Client: The target is a bacterial LUD domain-containing protein: MEDKYKKIIKNFEKKEYEVSFFETIENAVDYLEQSIVGKNIGFGDSLTLDYINLKEKLSLKNNVIDPGVCKNTEEFIETARKCLTTNIFITSVNAATESGELINIDDTGNRIAGSLFGHDKVYFIIGLNKLTLNLDDAINRARNLAAPLNARRLKLKTPCAISEIKCYDCSSKSRICNGMMIYYKKMNNIKMEIILINENLGY

The starting nanobody, numbered sequentially, is: QVQLVESGGGLVQPRGSLRLSCAASGFTSGIKLMSWYRQAPGKEREMVSTIFSRDGETNYSDSVKGRFTISRDNAKNTVYLHMNSLKPEDTAVYYCNAVTPFSSPWGQGTQVTVSS

Here is the predicted structure of the unmutated complex.
Amino acid sequence: MEDKYKKIIKNFEKKEYEVSFFETIENAVDYLEQSIVGKNIGFGDSLTLDYINLKEKLSLKNNVIDPGVCKNTEEFIETARKCLTTNIFITSVNAATESGELINIDDTGNRIAGSLFGHDKVYFIIGLNKLTLNLDDAINRARNLAAPLNARRLKLKTPCAISEIKCYDCSSKSRICNGMMIYYKKMNNIKMEIILINENLGY
Amino acid sequence: QVQLVESGGGLVQPRGSLRLSCAASGFTSGIKLMSWYRQAPGKEREMVSTIFSRDGETNYSDSVKGRFTISRDNAKNTVYLHMNSLKPEDTAVYYCNAVTPFSSPWGQGTQVTVSS
């Protein structure tokens, strides 16, 4: 493990997160599959979670509640509400800093809300590409890279999806970057674990 | 590089007891958790029990809960599976697994046979 990751891990641990580092997706999934048994699991759906096939593996020994498989808005909202009180909540972030901050931008608010309250434990799955030097860079990444790429993936007609990948701070009805959360430290009275993977995951 | 060696398997009568050992060597400080799995002939390998390195919390499959106990001895880098009230359906090869940041190695397995 490279020395830069040891420092990042220490910085998050100082902020009272549990931190587990893995070189590969397979090792991280092996860890999670063995770690989470007999639980209700809610997801704050993200591209990162889709690529690692975690939901299917966890469903073998857990009750998985996944808004990401819903086919319409009404089903999505109802399923996302159920995710807010599960034993475990699993999500990703749009950026993380080397000093131990996390950044999420959310459309519906369910991913941010579930990551803050209502669970015994929250897992943040974070790929190498999400790491930034400091908070200004993390905010810039979330607003000018992650959110626009998601808008393009969703085929939205926002300026950031149609034009150059960057934030135009638009007033579009199709805007998906509706709220931002900065996590300075682990929330009190809840367990939070960061799963840091030395691979590129999501946007 | 973590190596795992299981021992303690054997033939036992129904309702009997057995203790399996899994000794870890190499970079054992990197182990996040250790698990016992088992595989009966013609079946898929299934998780039996897990113990976490950081706090010693444990998980059990429903089929063994209340009968099996996982424990560890940090001084010896050894994890144990205490199996009580054994049944013929517990007959399997028992494998030890460890998850590290770099790999998830397996032991070679130890046979447990519960006579019918």

Consultant: All structures and binding changes here are computed predictions, not measurements.

Client: What does S35I/R54K/F102R do to the binder?

Consultant: It is expected to be a much weaker binder. Originally, binder S35 hydrogen-bonds to target Q34, R54 forms salt bridges with target E18 and E193, and F102 rests against target M1 and E23. The variant cannot be placed reliably, so no single replacement can be blamed.

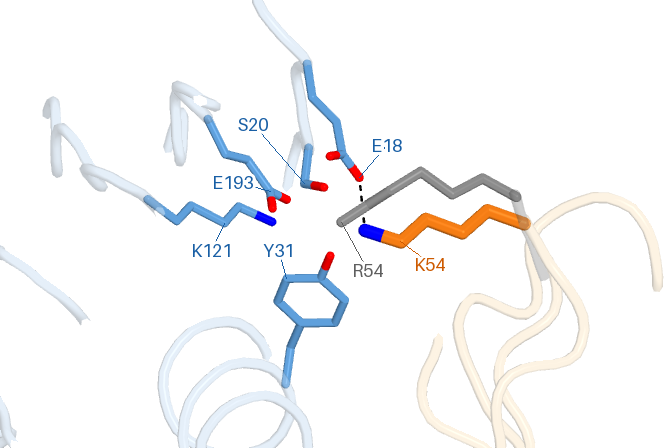
R54K near target E18, K121 and E193, with the old side chain gray, the new one orange and target residues blue. Dashes in these pictures mark polar contacts in a single prediction; the text goes by what most predictions agree on, which may be fewer bonds.

Client: And F52I, in CDR2?

Consultant: This trial is expected to give a stronger binder and becomes the baseline. Isoleucine keeps the contact with target S35 but leaves Y31. Binder M47 and T50 gain contacts with target K61 and Q34, and R54 bonds to the target V19 backbone, so the smaller side chain may let its neighbors settle closer.

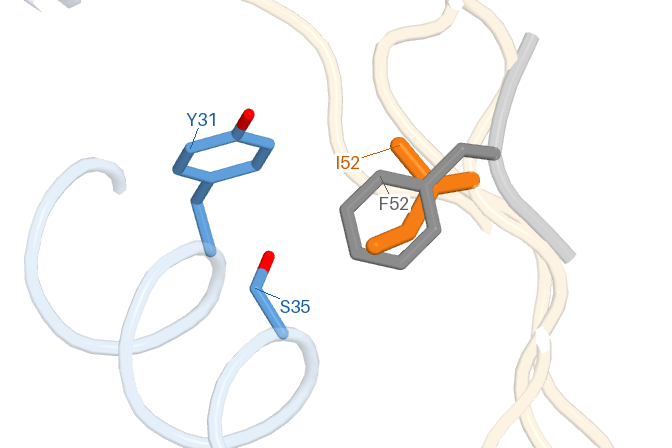
F52I beside target Y31 and S35.

Client: How does V99N/T100G, in CDR3, compare?

Consultant: A weaker binder is expected. Asparagine bonds to target Q34 but loses valine's contact with D30, and binder S104 loses its bond to that aspartate too. Position 100 only grazes the target either way, though glycine may loosen the loop.

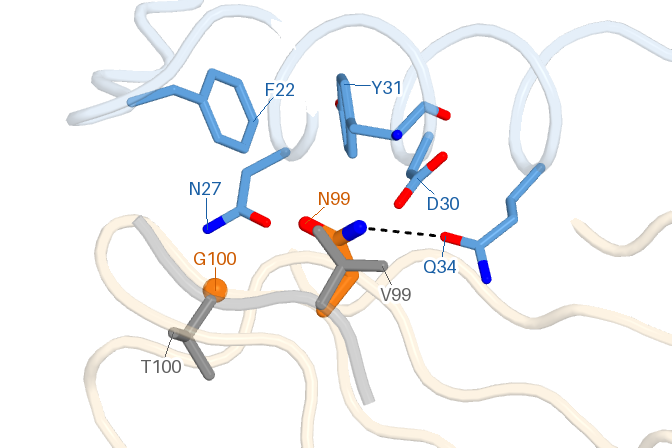
V99N/T100G with target N27, D30, Y31 and Q34.

Client: What about I52L/P101V?

Consultant: That is expected to be a far weaker binder. The contacts hardly explain it: leucine still meets target S35, and valine keeps proline's contact with target F21 and its backbone bond to E23. Losing proline's rigidity is one possibility.

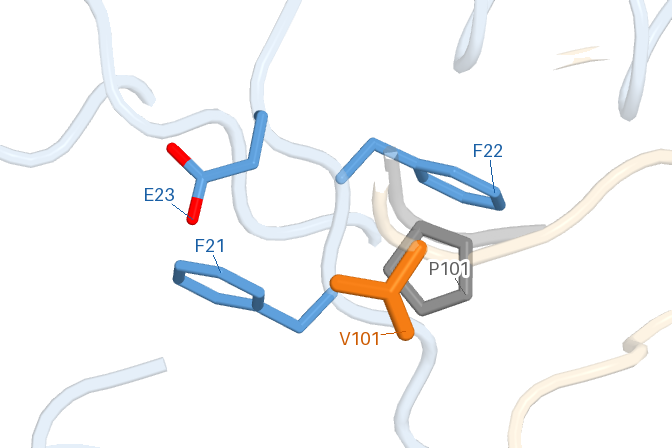
P101V beside target F21, F22 and E23.

Client: And L33S/S103L?

Consultant: Expect a binder of about the same strength, so the baseline stays. In CDR1, serine trades leucine's packing against target Y31 and Q34 for a hydrogen bond to Q34, which may compensate. Position 103 just brushes target N27 with either side chain.

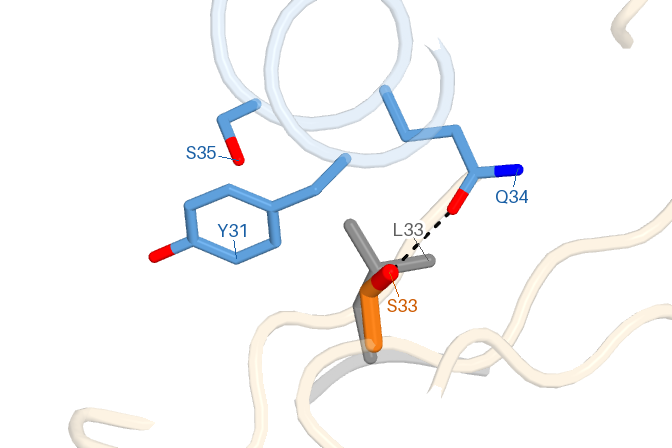
L33S near target Y31, Q34 and S35.

Client: What does I52L do alone?

Consultant: It is expected to be neither a stronger nor a weaker binder. Both aliphatic side chains lie against target S35. That points to P101V as the likely liability in the earlier pair.

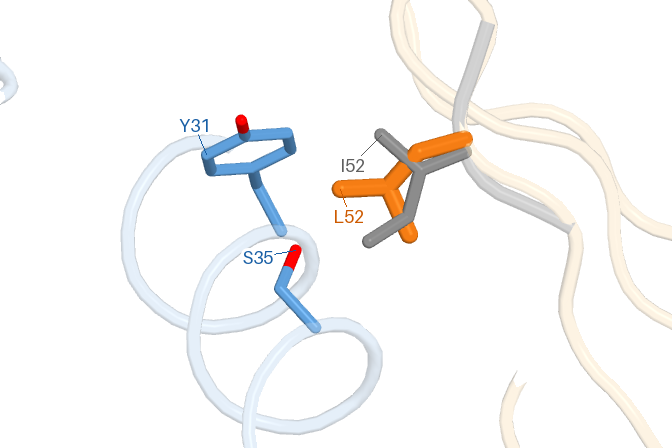
I52L beside target Y31 and S35.

Client: How does E57Y/T100Q/S103Y fare?

Consultant: The expectation is a much weaker binder. Tyrosine at 57 forfeits glutamate's salt bridge with target K191, and binder S104 loses its bond to target D30. Q100 gains a backbone bond to target N27, while Y103 only skims it. The lost charge pair may matter, but this trial doesn't isolate it.

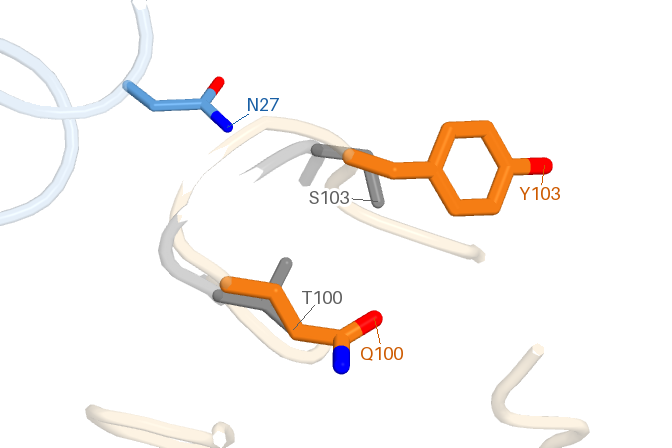
T100Q/S103Y near target N27.

Client: What happens with L33Q/F102Y?

Consultant: This variant is expected to be a far weaker binder. In the baseline, L33 lies against target Y31 and Q34, and F102 against target E23. The variant's placement is too uncertain to say what succeeds those contacts.

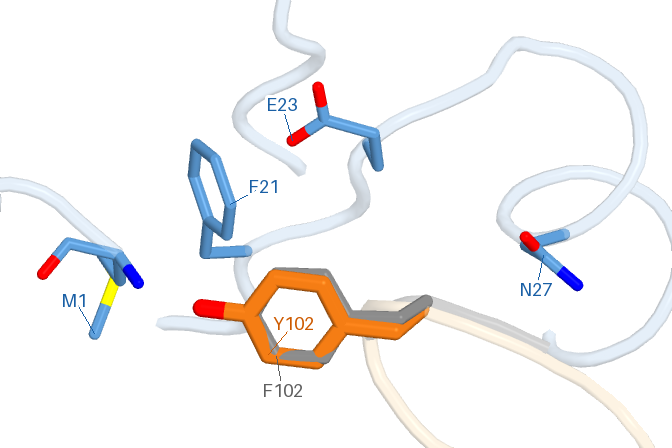
F102Y laid onto the earlier design's pose, near target M1, F21 and E23.

Client: And P101A/S104N?

Consultant: It is expected to be a weaker binder. Alanine preserves proline's contacts with target F21 and E23 and adds a backbone bond to N27. Asparagine bonds only to target D30, whereas serine also reached N27. Either that loss or a more flexible loop could contribute.

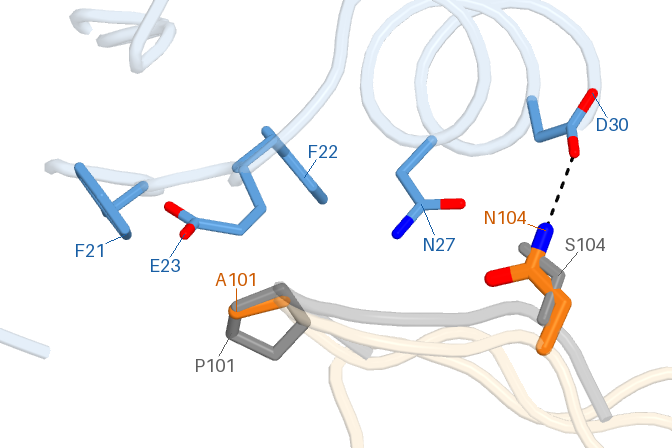
P101A/S104N with target F21, E23, N27 and D30.

Client: What about R54K by itself?

Consultant: Expect a weaker binder. Arginine forms salt bridges with target E18 and E193 and hydrogen bonds to S20 and the V19 backbone. Lysine retains only the packing against E18. Since the charge is unchanged, the shape and reach of the hydrogen-bonding group seem to be what counts.

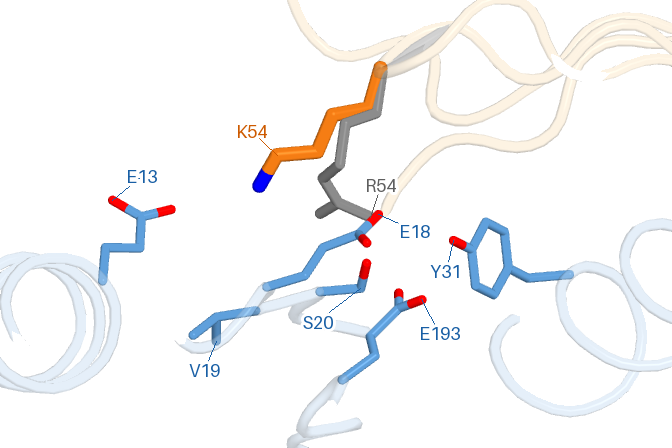
R54K among target E18, V19, S20 and E193.

Client: And F102M?

Consultant: An equally strong binder, roughly, is expected. The ring's contact with target E23 disappears, and a backbone bond to target N27 appears. An aromatic side chain seems dispensable here.

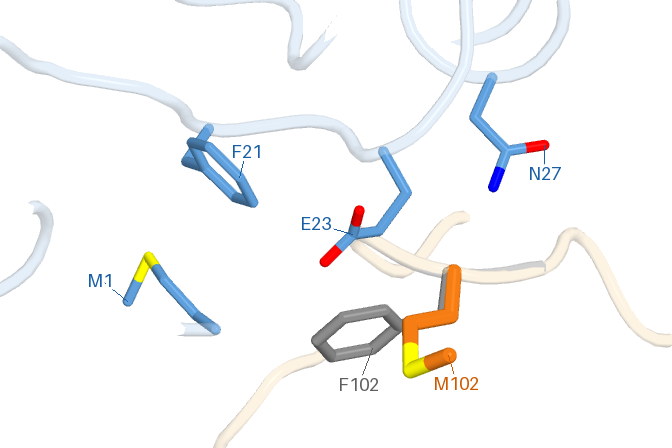
F102M near target M1, F21, E23 and N27.

Client: How does S104N do on its own?

Consultant: It is expected to make a weaker binder. Like serine, asparagine here bonds to both target N27 and D30, so its own contacts don't explain the drop. Binder N97 loses its bond to target Q34, which may reflect a shift in the loop.

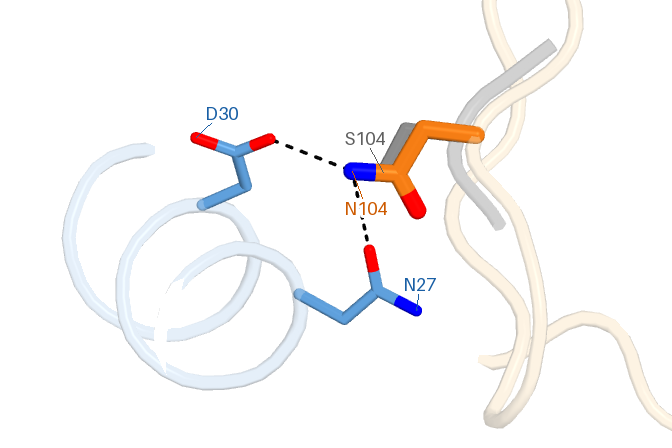
S104N beside target N27 and D30.

Client: What does L33I/F102Y bring?

Consultant: This pair is expected to be a stronger binder, and it becomes the baseline. Isoleucine keeps target Y31 and Q34 and also reaches target S35. Tyrosine stays against target E23 and adds a hydrogen bond to the M1 backbone. Both may help. The result also casts suspicion on L33Q in the earlier pairing with F102Y, although serine's tolerance there suggests polarity alone wasn't the problem.

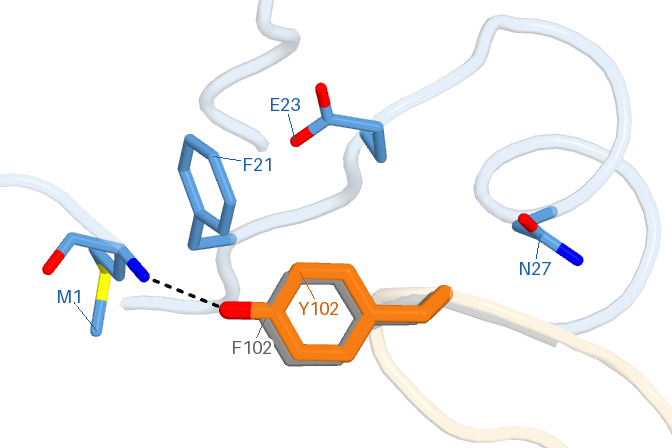
F102Y with target M1, F21 and E23.

Client: And I52H/V99L?

Consultant: Against the new baseline, a weaker binder is expected. Histidine leaves target S35 to touch and hydrogen-bond with Y31, while leucine adds target F22 to valine's contacts. However, binder N97 and S104 lose their bonds to target Q34 and D30, so the larger side chains may displace their neighbors.

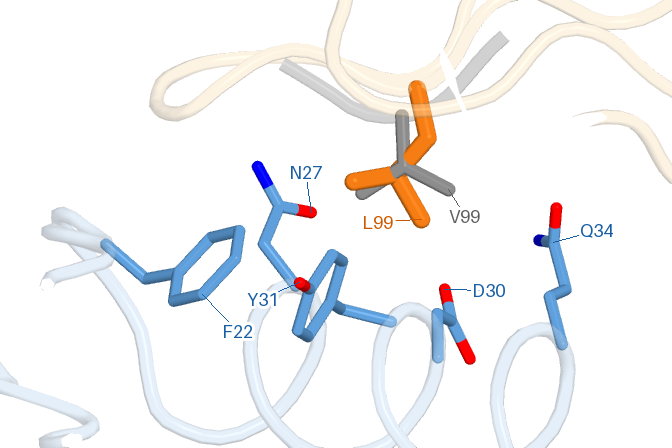
V99L among target F22, D30 and Y31.

Client: What about I33V/I52D?

Consultant: That is expected to be a weaker binder. Both positions lose contact with target S35, and binder R54 loses its salt bridge with target E18. Shorter side chains probably leave this patch underfilled, and aspartate brings a charge with no evident partner.

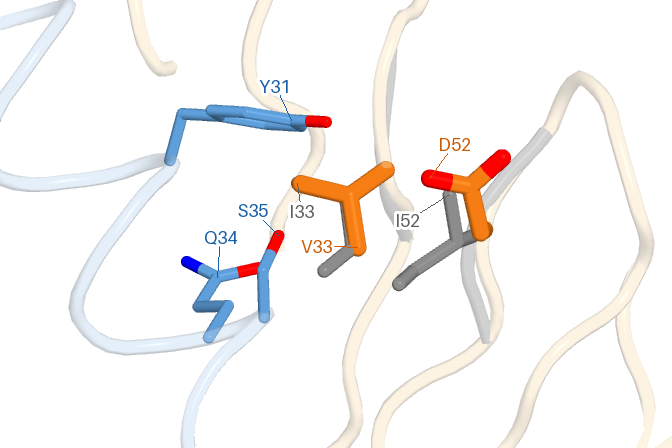
I33V/I52D near target Y31, Q34 and S35.

Client: And R54H/S103E/S104K?

Consultant: The result is expected to be a stronger binder and is carried forward. Lysine lies along target E26, N27 and D30, replacing serine's hydrogen bonds with salt bridges to both acids. E103 bonds to target N27 through the backbone. Histidine gives up arginine's salt bridges but still touches target E18 and hydrogen-bonds to Y31 and E193. Lysine suits that acidic helix chemically, but none of the three can be credited alone.

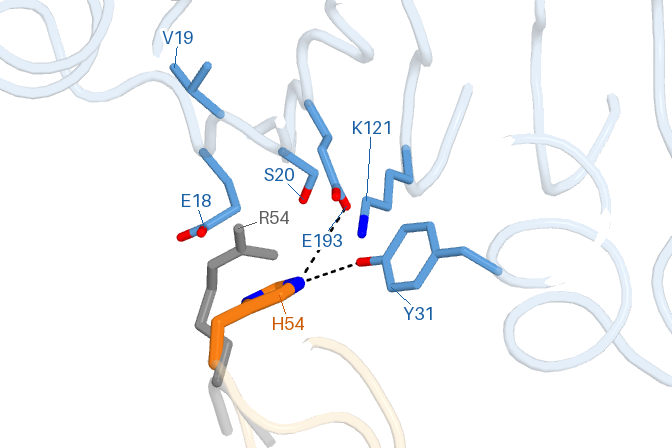
R54H among target E18, Y31 and E193.

Client: Which design is best overall?

Consultant: This last one, carrying L33I/F52I/R54H/F102Y/S103E/S104K, is expected to be a much stronger binder than the start. Its sequence is: QVQLVESGGGLVQPRGSLRLSCAASGFTSGIKIMSWYRQAPGKEREMVSTIISHDGETNYSDSVKGRFTISRDNAKNTVYLHMNSLKPEDTAVYYCNAVTPYEKPWGQGTQVTVSS

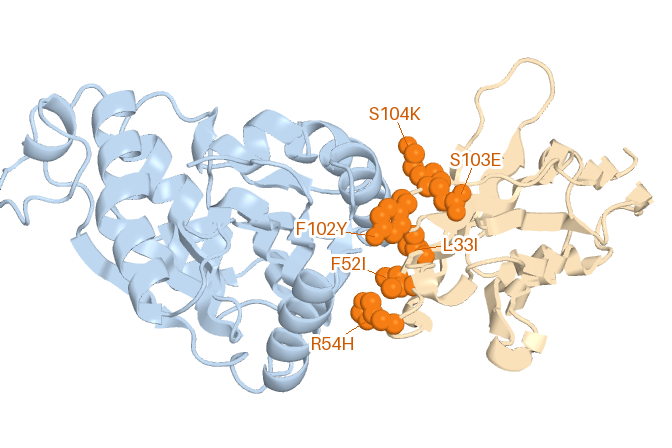
The final complex, with the target pale blue, the binder pale orange and side chains that differ from the start as orange spheres.

Client: What does this target want from a binder?

Consultant: The predictions favor close coverage of the target helix from E26 to S35. Binder I33 and an aliphatic residue at 52, isoleucine or leucine, fit against its far end, while binder S35, Y37, T50, N59 and N97 hydrogen-bond around target Q34. At the acidic end, they favor a design with lysine at 104.

Along the target's strands, they favor binder K32 against target S20 and F22, proline at 101 against target F21, and tyrosine at 102 reaching target M1. Position 54 appears to need a group that can reach target E193, as arginine and histidine do, and binder E57 pairs with target K191. Position 103 makes little side-chain contact.

The clearest replacements to avoid are R54K and S104N, each predicted to weaken binding alone. Replacing binder P101, V99 or E57, or placing glutamine at 33 or a polar residue at 52, also looks unfavorable, though that evidence comes only from combinations.